# Side-chain changes in a minibinder against a Bacteroidota thioredoxin domain

The target is a thioredoxin domain-containing protein from Bacteroidota, possibly just one domain of it: MKYFALFAFTVLFSLQIQAQKVVVYDNYTALEKAVLSDVNTTYVVNFWATWCAPCVKELPHFEQLNSENKKVKVVLVSLDFQNQYEAKLLPFLKKKDIKSEVVLLTDKDYNTWLPAVDKDWSGSIPATLIIKNGKKVFVEKMFASYDELNQYVNSTIN

The starting binder has 83 residues: QVAPPDETFDVRDAERTKAVFKALLEDMLGGKQEPGLVKELEQKTFETLEAIAEERKGEEGAYTFTAAEIADLAAEFLEEAQQ

The predicted pose of the binder on its target:
């Protein structure tokens, strides 16, 4: 009976760990402070959406980067609309087995937060922001391969 | 000047089709300057139009949409963005 109760508790605990939620931020500054502020971490931030075909095509490269490049942490910032969170975003993440951290940004003050990311950003996605020691590098492009992405990241952070 | 509702646009002519989209959406916004929102909705609209065209591939006019069709889609996405 002791070992049966311990096994049941372990199984329930494991199920709770796999039931992850995507945190929703309606303000970019709050997102940045909560998610991108560890000075000892180099971030590779990918702005994407489920409706953005080139964003979706490159996602496997960011997943591979997160798992294989020990120098960085990938953060996937979704620009999906909030009314599509349960209907599209969450099912997409489950279907694709996304392991990187995902947050949803619904900040409607585009004239403030887009320039806060990069002064020249057109607002197009995919776009990638690299943060190391407070230094930011931004590029508005789709990466065609993992090797291209990893080479770009390593050249930027070294 | 917004296009007549039955004027047609080929989504592969990105410059011309984006110009009409921007004009339609800015008219819907009542002349407010929302360039980041306009850009986001432009991208979502064009990804959607290209997906529709791909489903129609091989059909005559697969990539062609009327100004009314573009406006209806833009209005739908604007409503979603404002919720």
């Amino acid at each position: 009976m002791k070992y049966f109760a311990l096994f049941a508790f372990t199984v329930l605990f494991s199920l709770q760990i796999q039931a992850q939620k995507v945190v929703v931020y309606d303000n970019y500054t709050a997102l940045e402070k909560a998610v991108l502020s560890d000075v000892n971490t180099t971030y590779v931030v990918n702005f994407w959406a489920t409706w953005c075909a080139p964003c979706v095509k490159e996602l496997p490269h960011f997943e591979q980067l997160n798992s294989e490049n020990k120098k960085v942490k990938v953060v996937l910032v979704s620009l999906d609309f909030q009314n599509q969170y349960e209907a599209k975003l969450l099912p997409f993440l489950k279907k694709k087995d996304i392991k990187s951290e995902v947050v949803l940004l619904t900040d409607k003050d585009y004239n403030t937060w887009l320039p806060a990311v990069d002064k020249d950003w057109s607002g197009s996605i995919p776009a990638t922001l690299i943060i190391k020691n407070g230094k930011k590098v931004f590029v508005e492009k789709m990466f065609a391969s993992y090797d291209e992405l990893n080479q770009y990241v390593n050249s930027t952070i070294n | 000047q917004v296009a007549p509702p039955d004027e047609t646009f080929d989504v592969r002519d990105a410059e011309r089709t984006k110009a009409v989209f921007k004009a339609l959406l800015e008219d819907m916004l009542g002349g407010k300057q929302e360039p980041g929102l306009v850009k986001e909705l432009e991208q979502k609209t064009f990804e959607t139009l290209e997906a529709i065209a791909e489903e129609r591939k091989g059909e005559e006019g697969a990539y062609t949409f009327t100004a009314a069709e573009i406006a209806d889609l833009a209005a739908e996405f604007l409503e979603e963005a404002q919720q």

The site is a patch of loops and helices with three aromatic landmarks, target W51, F81 and Y110. It also takes in target C52, N111 and a loop running from S122 to I125. The binder lays its second helix across this patch, while the end of its third helix meets target F81.

Nothing here is measured: all structures and outcomes come from computational prediction. Each trial makes one change to the running best, which at first is the starting design.

## L41W

Binder L41, on the second helix, rests against target F81. Should L41W be avoided? Yes, predicted binding drops sharply, and the leucine stays.

The variant cannot be placed reliably on the target, so there are no new contacts to read. Tryptophan's double ring may simply be too large for the space beside F81.

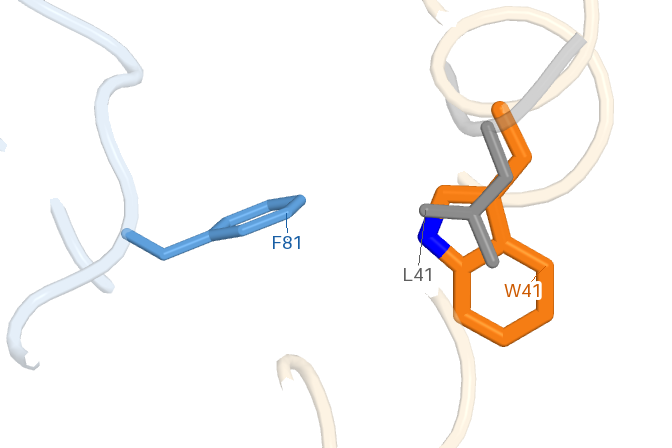
L41W laid onto the earlier design's pose, with the old side chain in gray, the new one in orange and target F81 in blue. In every panel, a dashed line is a polar contact in that particular model; the description keeps to bonds found in a majority of the models.

## E47Y

Farther along that helix, binder E47 touches target C52. Is E47Y likely to harm binding? No, the prediction is a large gain, and this variant becomes the running best.

The tyrosine keeps C52 and adds target W51 and P54. Elsewhere, binder E40 picks up target F81, and binder Q43 gains a hydrogen bond to the backbone of target G123. A broad ring probably suits this largely nonpolar surface better than a charged carboxylate does.

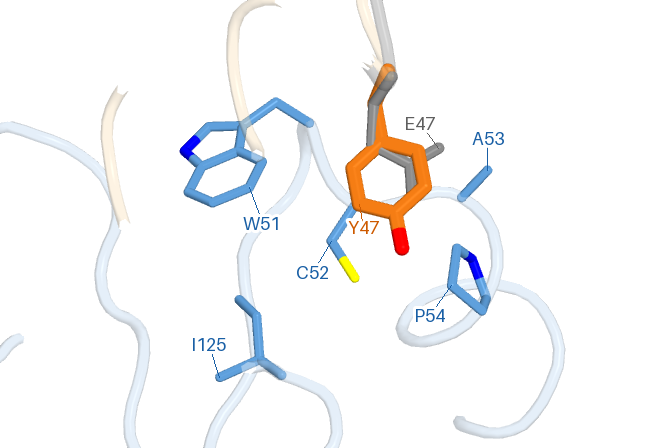
E47Y with target W51, C52, A53, P54 and I125.

## K44Y

Binder K44, also on the second helix, lies against target W51 and F81. Is K44Y good or bad for binding? Bad, according to the prediction, so the lysine is kept.

The tyrosine meets both rings and hydrogen-bonds to target Q84, while the backbone of binder A81 gains a bond to target K108. However, binder E80 loses its contact with F81. A rigid ring may fit less comfortably here than lysine's flexible chain, despite the added bonds.

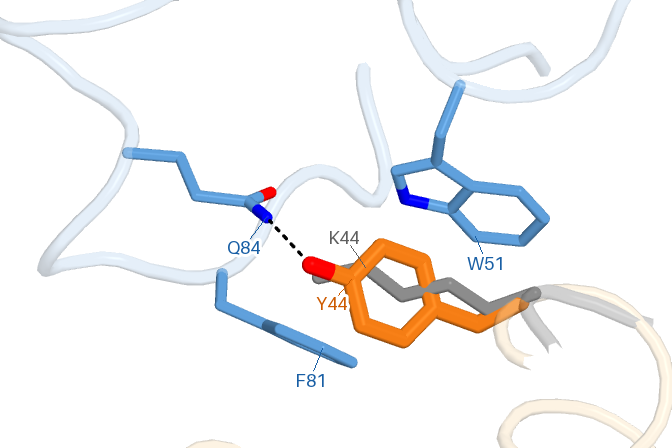
K44Y with target W51, F81 and Q84.

## Y47I

Binder Y47 now covers target W51, C52 and P54. Should Y47I be avoided? Yes, modelled binding falls steeply, and the tyrosine remains.

Isoleucine touches W51 and C52 but misses P54, and the bond from binder Q43 to target G123 disappears. Glutamate also lacks both contacts, which suggests that this position needs the ring's reach as well as nonpolar character.

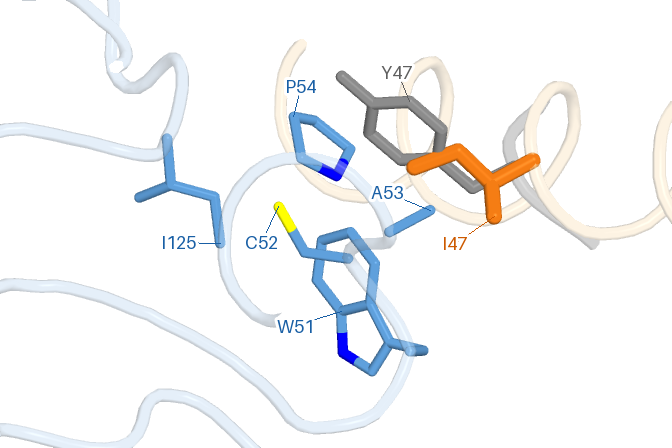
Y47I with target W51, C52, A53, P54 and I125.

## G36K

Near the start of the second helix, binder G36 only grazes target Y110, N111 and L114. Is G36K likely to be harmful? Yes, it is predicted to weaken binding greatly and is set aside.

The lysine reaches target Y110, L114 and P115, but binder E40 loses target W51 and F81. A long side chain in place of glycine may prop the helix away from the surface.

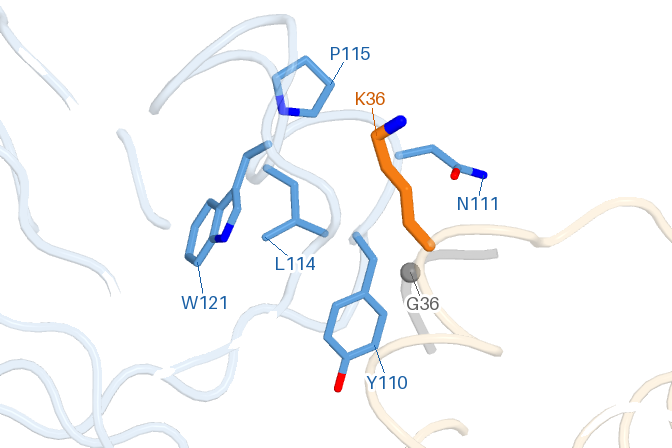
G36K with target Y110, N111, L114, P115 and W121.

## K44S

This trial shortens binder K44, which leans on target W51 and F81. Good or bad for binding: K44S? Very bad, by the prediction, and the running best stands.

No dependable bound arrangement emerges, so the reason is uncertain. Taken together with K44Y, the result suggests that the position needs both length, which serine lacks, and flexibility, which tyrosine lacks.

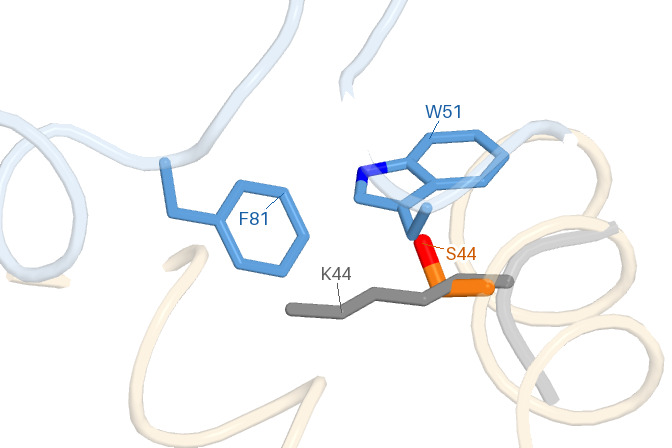
K44S laid onto the earlier design's pose, with target W51 and F81.

## Q43T

In the middle of the second helix, binder Q43 contacts target W51 and S124 and hydrogen-bonds to the backbone of target G123 and I125. Should Q43T be avoided? Yes, computed binding is far weaker, so the glutamine stays.

Threonine merely brushes W51, S124 and I125. Binder Y47 gains a bond to the I125 backbone, evidently without making up the loss. Threonine is polar too, but it is probably too short to bridge to the loop as glutamine's amide does.

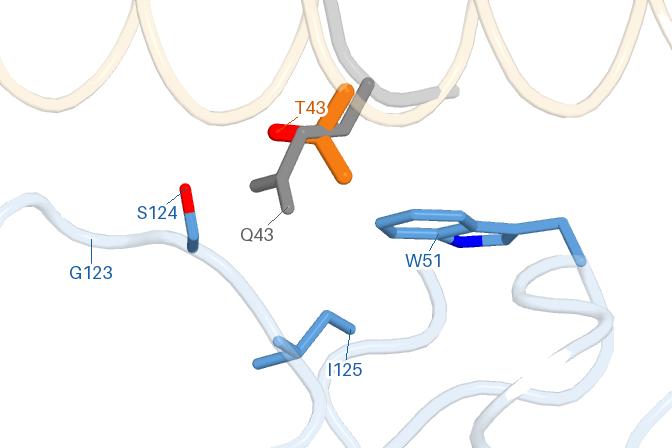
Q43T with target W51, G123, S124 and I125.

## P35I

Binder P35 sits at the head of the second helix, against target N111. Is P35I likely to hurt binding? Yes, it is predicted to, and the proline is retained.

Isoleucine finds no lasting contact with the target, and binder K44 loses target F81. New hydrogen bonds link binder Y47 to the target I125 backbone and the binder E80 backbone to target N83. Proline often suits a helix's first turn, so in this version of the binder its removal may shift how the helix sits.

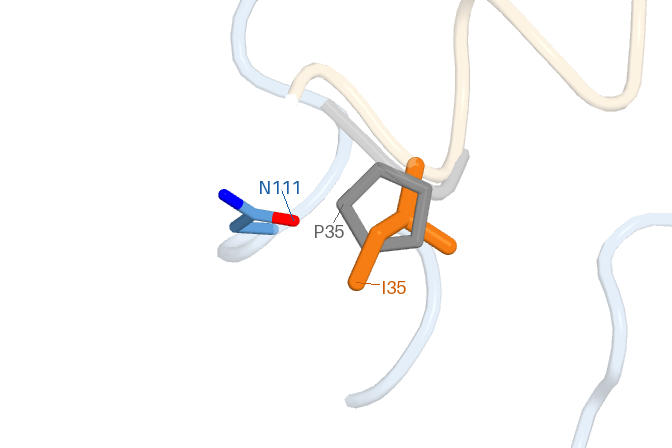
P35I with target N111.

## K39S

From the second helix, binder K39 stretches along target G123 and S124. Is K39S good or bad for binding? The prediction says bad, and the change is dropped.

Serine trades those contacts for a hydrogen bond to the backbone of target S122. A long side chain lying along the loop seems to be worth more than that bond, which must compete with water.

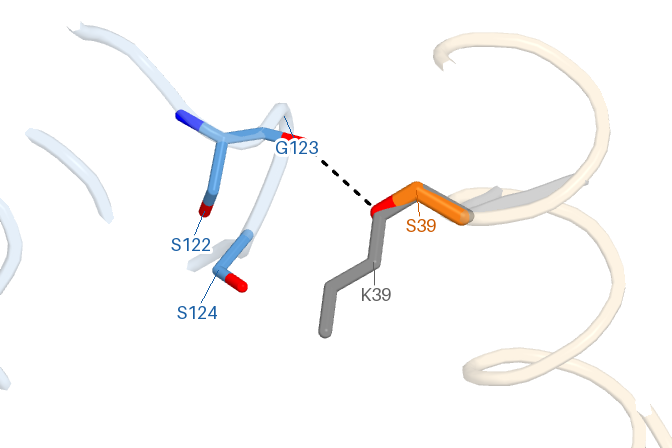
K39S with target S122, G123 and S124.

## G36M

Binder G36, in only glancing contact with target Y110, N111 and L114, is now given an uncharged side chain. Should G36M be avoided? Yes, expected binding drops heavily, and the glycine stays.

Methionine settles against Y110 and L114, while binder E40 loses target W51 and F81 and its hydrogen bond to Y110. Since lysine and methionine both disturb E40, bulk is a likelier cause than charge.

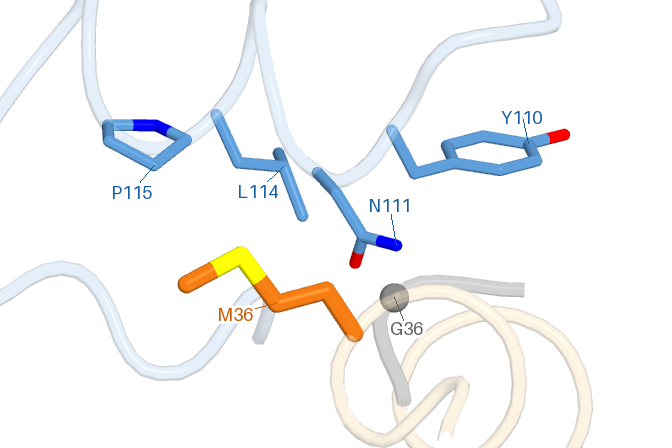
G36M with target Y110, N111, L114 and P115.

## E40I

Binder E40, on the second helix, sits among target W51, F81 and Y110 and hydrogen-bonds to Y110. Is E40I likely to be harmful to binding? No, it is predicted to help, and it joins Y47 in the running best.

Isoleucine lies against W51 and Y110. It cannot keep glutamate's hydrogen bond, and binder Q43 also loses its bond to target G123. The gain plausibly comes from putting a hydrocarbon among the aromatic rings, where a carboxylate pays a price for shedding water.

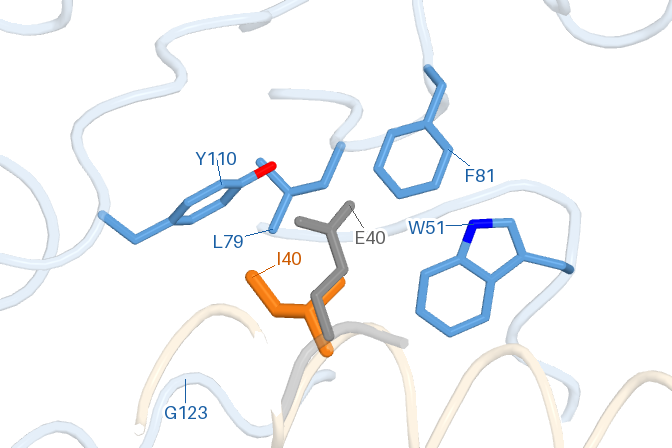
E40I with target W51, L79, F81, Y110 and G123.

## F21I

Binder F21 belongs to the first helix and has no consistent contact with the target. Good or bad for binding: F21I? Good, in the prediction, so I21 is carried forward with I40 and Y47.

Isoleucine does not engage the target either, and the contacts do not explain the gain. One possibility is that the smaller side chain alters how the binder's own helices fit together.

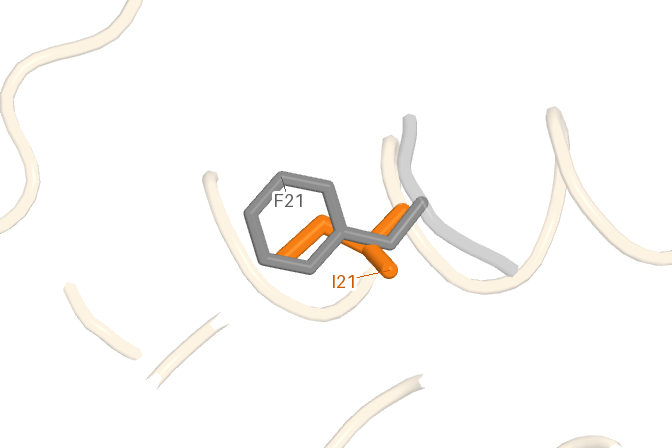
F21I, with no target residue near enough to be drawn.

## E80S

On the third helix, binder E80 touches target F81 and N83. Should E80S be avoided? Not necessarily: predicted binding is about the same, and the running best keeps its glutamate.

Serine still meets F81 and forms a hydrogen bond to N83. That bond may offset the lost bulk, and the negative charge appears dispensable.

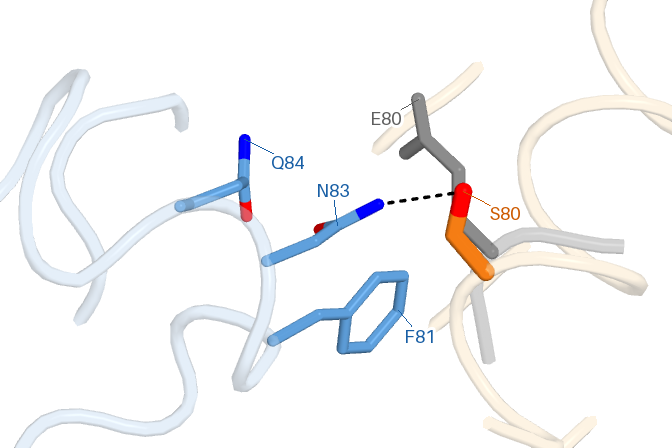
E80S with target F81, N83 and Q84.

## P35I alongside I21 and I40

In the current running best, binder P35 only skims target N111. Is P35I likely to harm binding in this setting? No, it is predicted to be neutral, and the proline stays.

Isoleucine likewise skims N111. Binder Q43 swaps a hydrogen bond to target S124 for one to the G123 backbone, and binder K39 loses target S122. The earlier penalty for this change may have faded because proline now has little contact to lose.

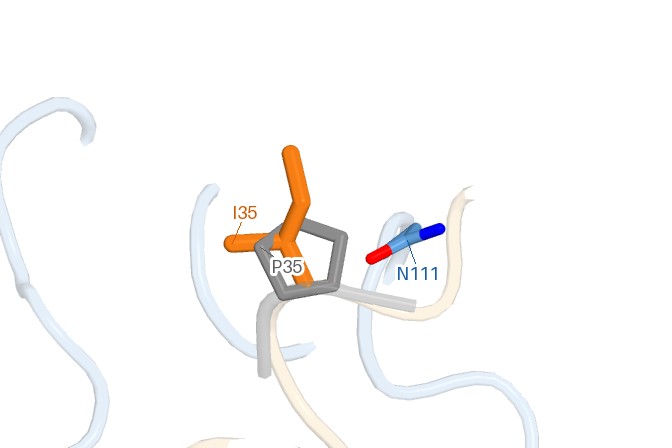
P35I beside target N111.

## E34I

Binder E34, in the loop before the second helix, makes marginal contact with target N111. Is E34I good or bad for binding? Neither, as computed, and it is not adopted.

Isoleucine does come to rest on target Y110. A nonpolar contact made from a loop at the rim may be too exposed or mobile to add much.

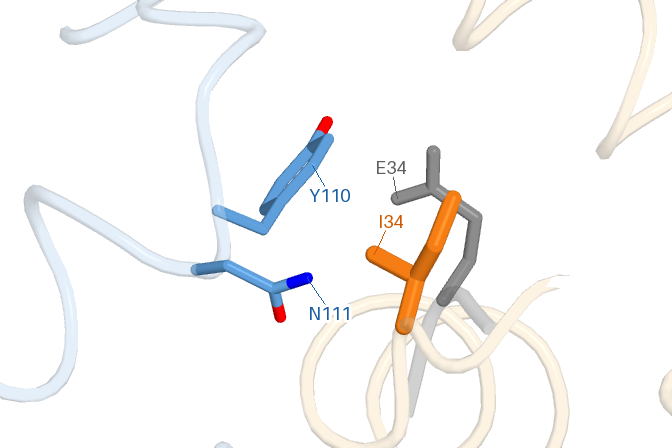
E34I with target Y110 and N111.

## P35Q

Binder P35, still hardly touching target N111, receives a polar replacement. Should P35Q be avoided? Not necessarily: modelled binding is much the same, and the running best is unchanged.

Glutamine makes equally faint contact with N111, and binder Q43 again switches a hydrogen bond from target S124 to the G123 backbone. With polar and nonpolar replacements behaving alike, position 35 seems tolerant in this background.

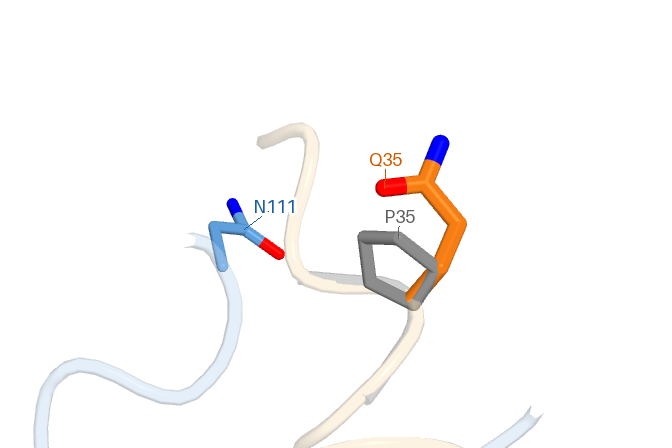
P35Q with target N111.

## K39R

Binder K39 now runs along target S122, G123 and S124. Is K39R likely to be harmful? No, the predicted effect on binding is neutral, and the lysine is kept.

Arginine preserves those contacts and adds a hydrogen bond to S124, while binder I40 gains a contact with G123. Set beside K39S, this suggests that either long, positively charged side chain can cover the loop, and that an extra bond adds little.

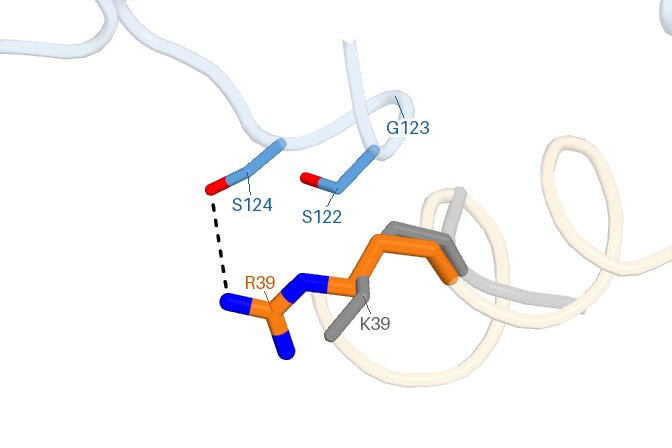
K39R with target S122, G123 and S124.

## F21I, E40I and E47Y together

The best design overall carries F21I, E40I and E47Y. It is predicted to bind far better than the start, with a confidently modelled interface.

Its sequence is: QVAPPDETFDVRDAERTKAVIKALLEDMLGGKQEPGLVKILEQKTFYTLEAIAEERKGEEGAYTFTAAEIADLAAEFLEEAQQ

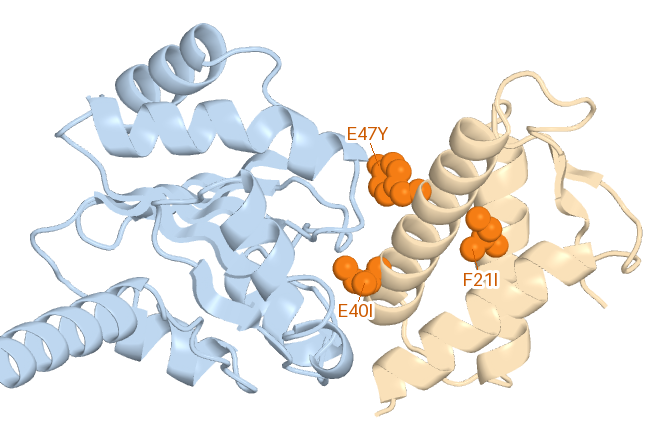
The final complex, with the target in pale blue, the binder in pale orange and the side chains changed by F21I, E40I and E47Y as orange spheres.

## What this target wants from a binder

The predictions favor a helix that fits closely over target W51, F81 and Y110. The largest gain comes from tyrosine at binder position 47, whose ring spans target W51, C52 and P54. Among the residues tried, position 40 does best with nonpolar isoleucine, 41 with leucine and 44 with long, flexible lysine.

Along the target's S122 to I125 loop, the predictions favor reach: glutamine at binder position 43 to bond with the backbone, and lysine or arginine at 39. Away from the interface, isoleucine is preferred to phenylalanine at 21. Binder positions 34 and 80 tolerate the changes tried, as does 35 once I21 and I40 are present.

The changes to avoid, by these predictions, are added bulk at binder positions 36 and 41, shorter side chains at 39, 43, 44 and 47, and tyrosine at 44. A new contact or hydrogen bond is worth judging by what it displaces, since several variants gain one and still fare worse.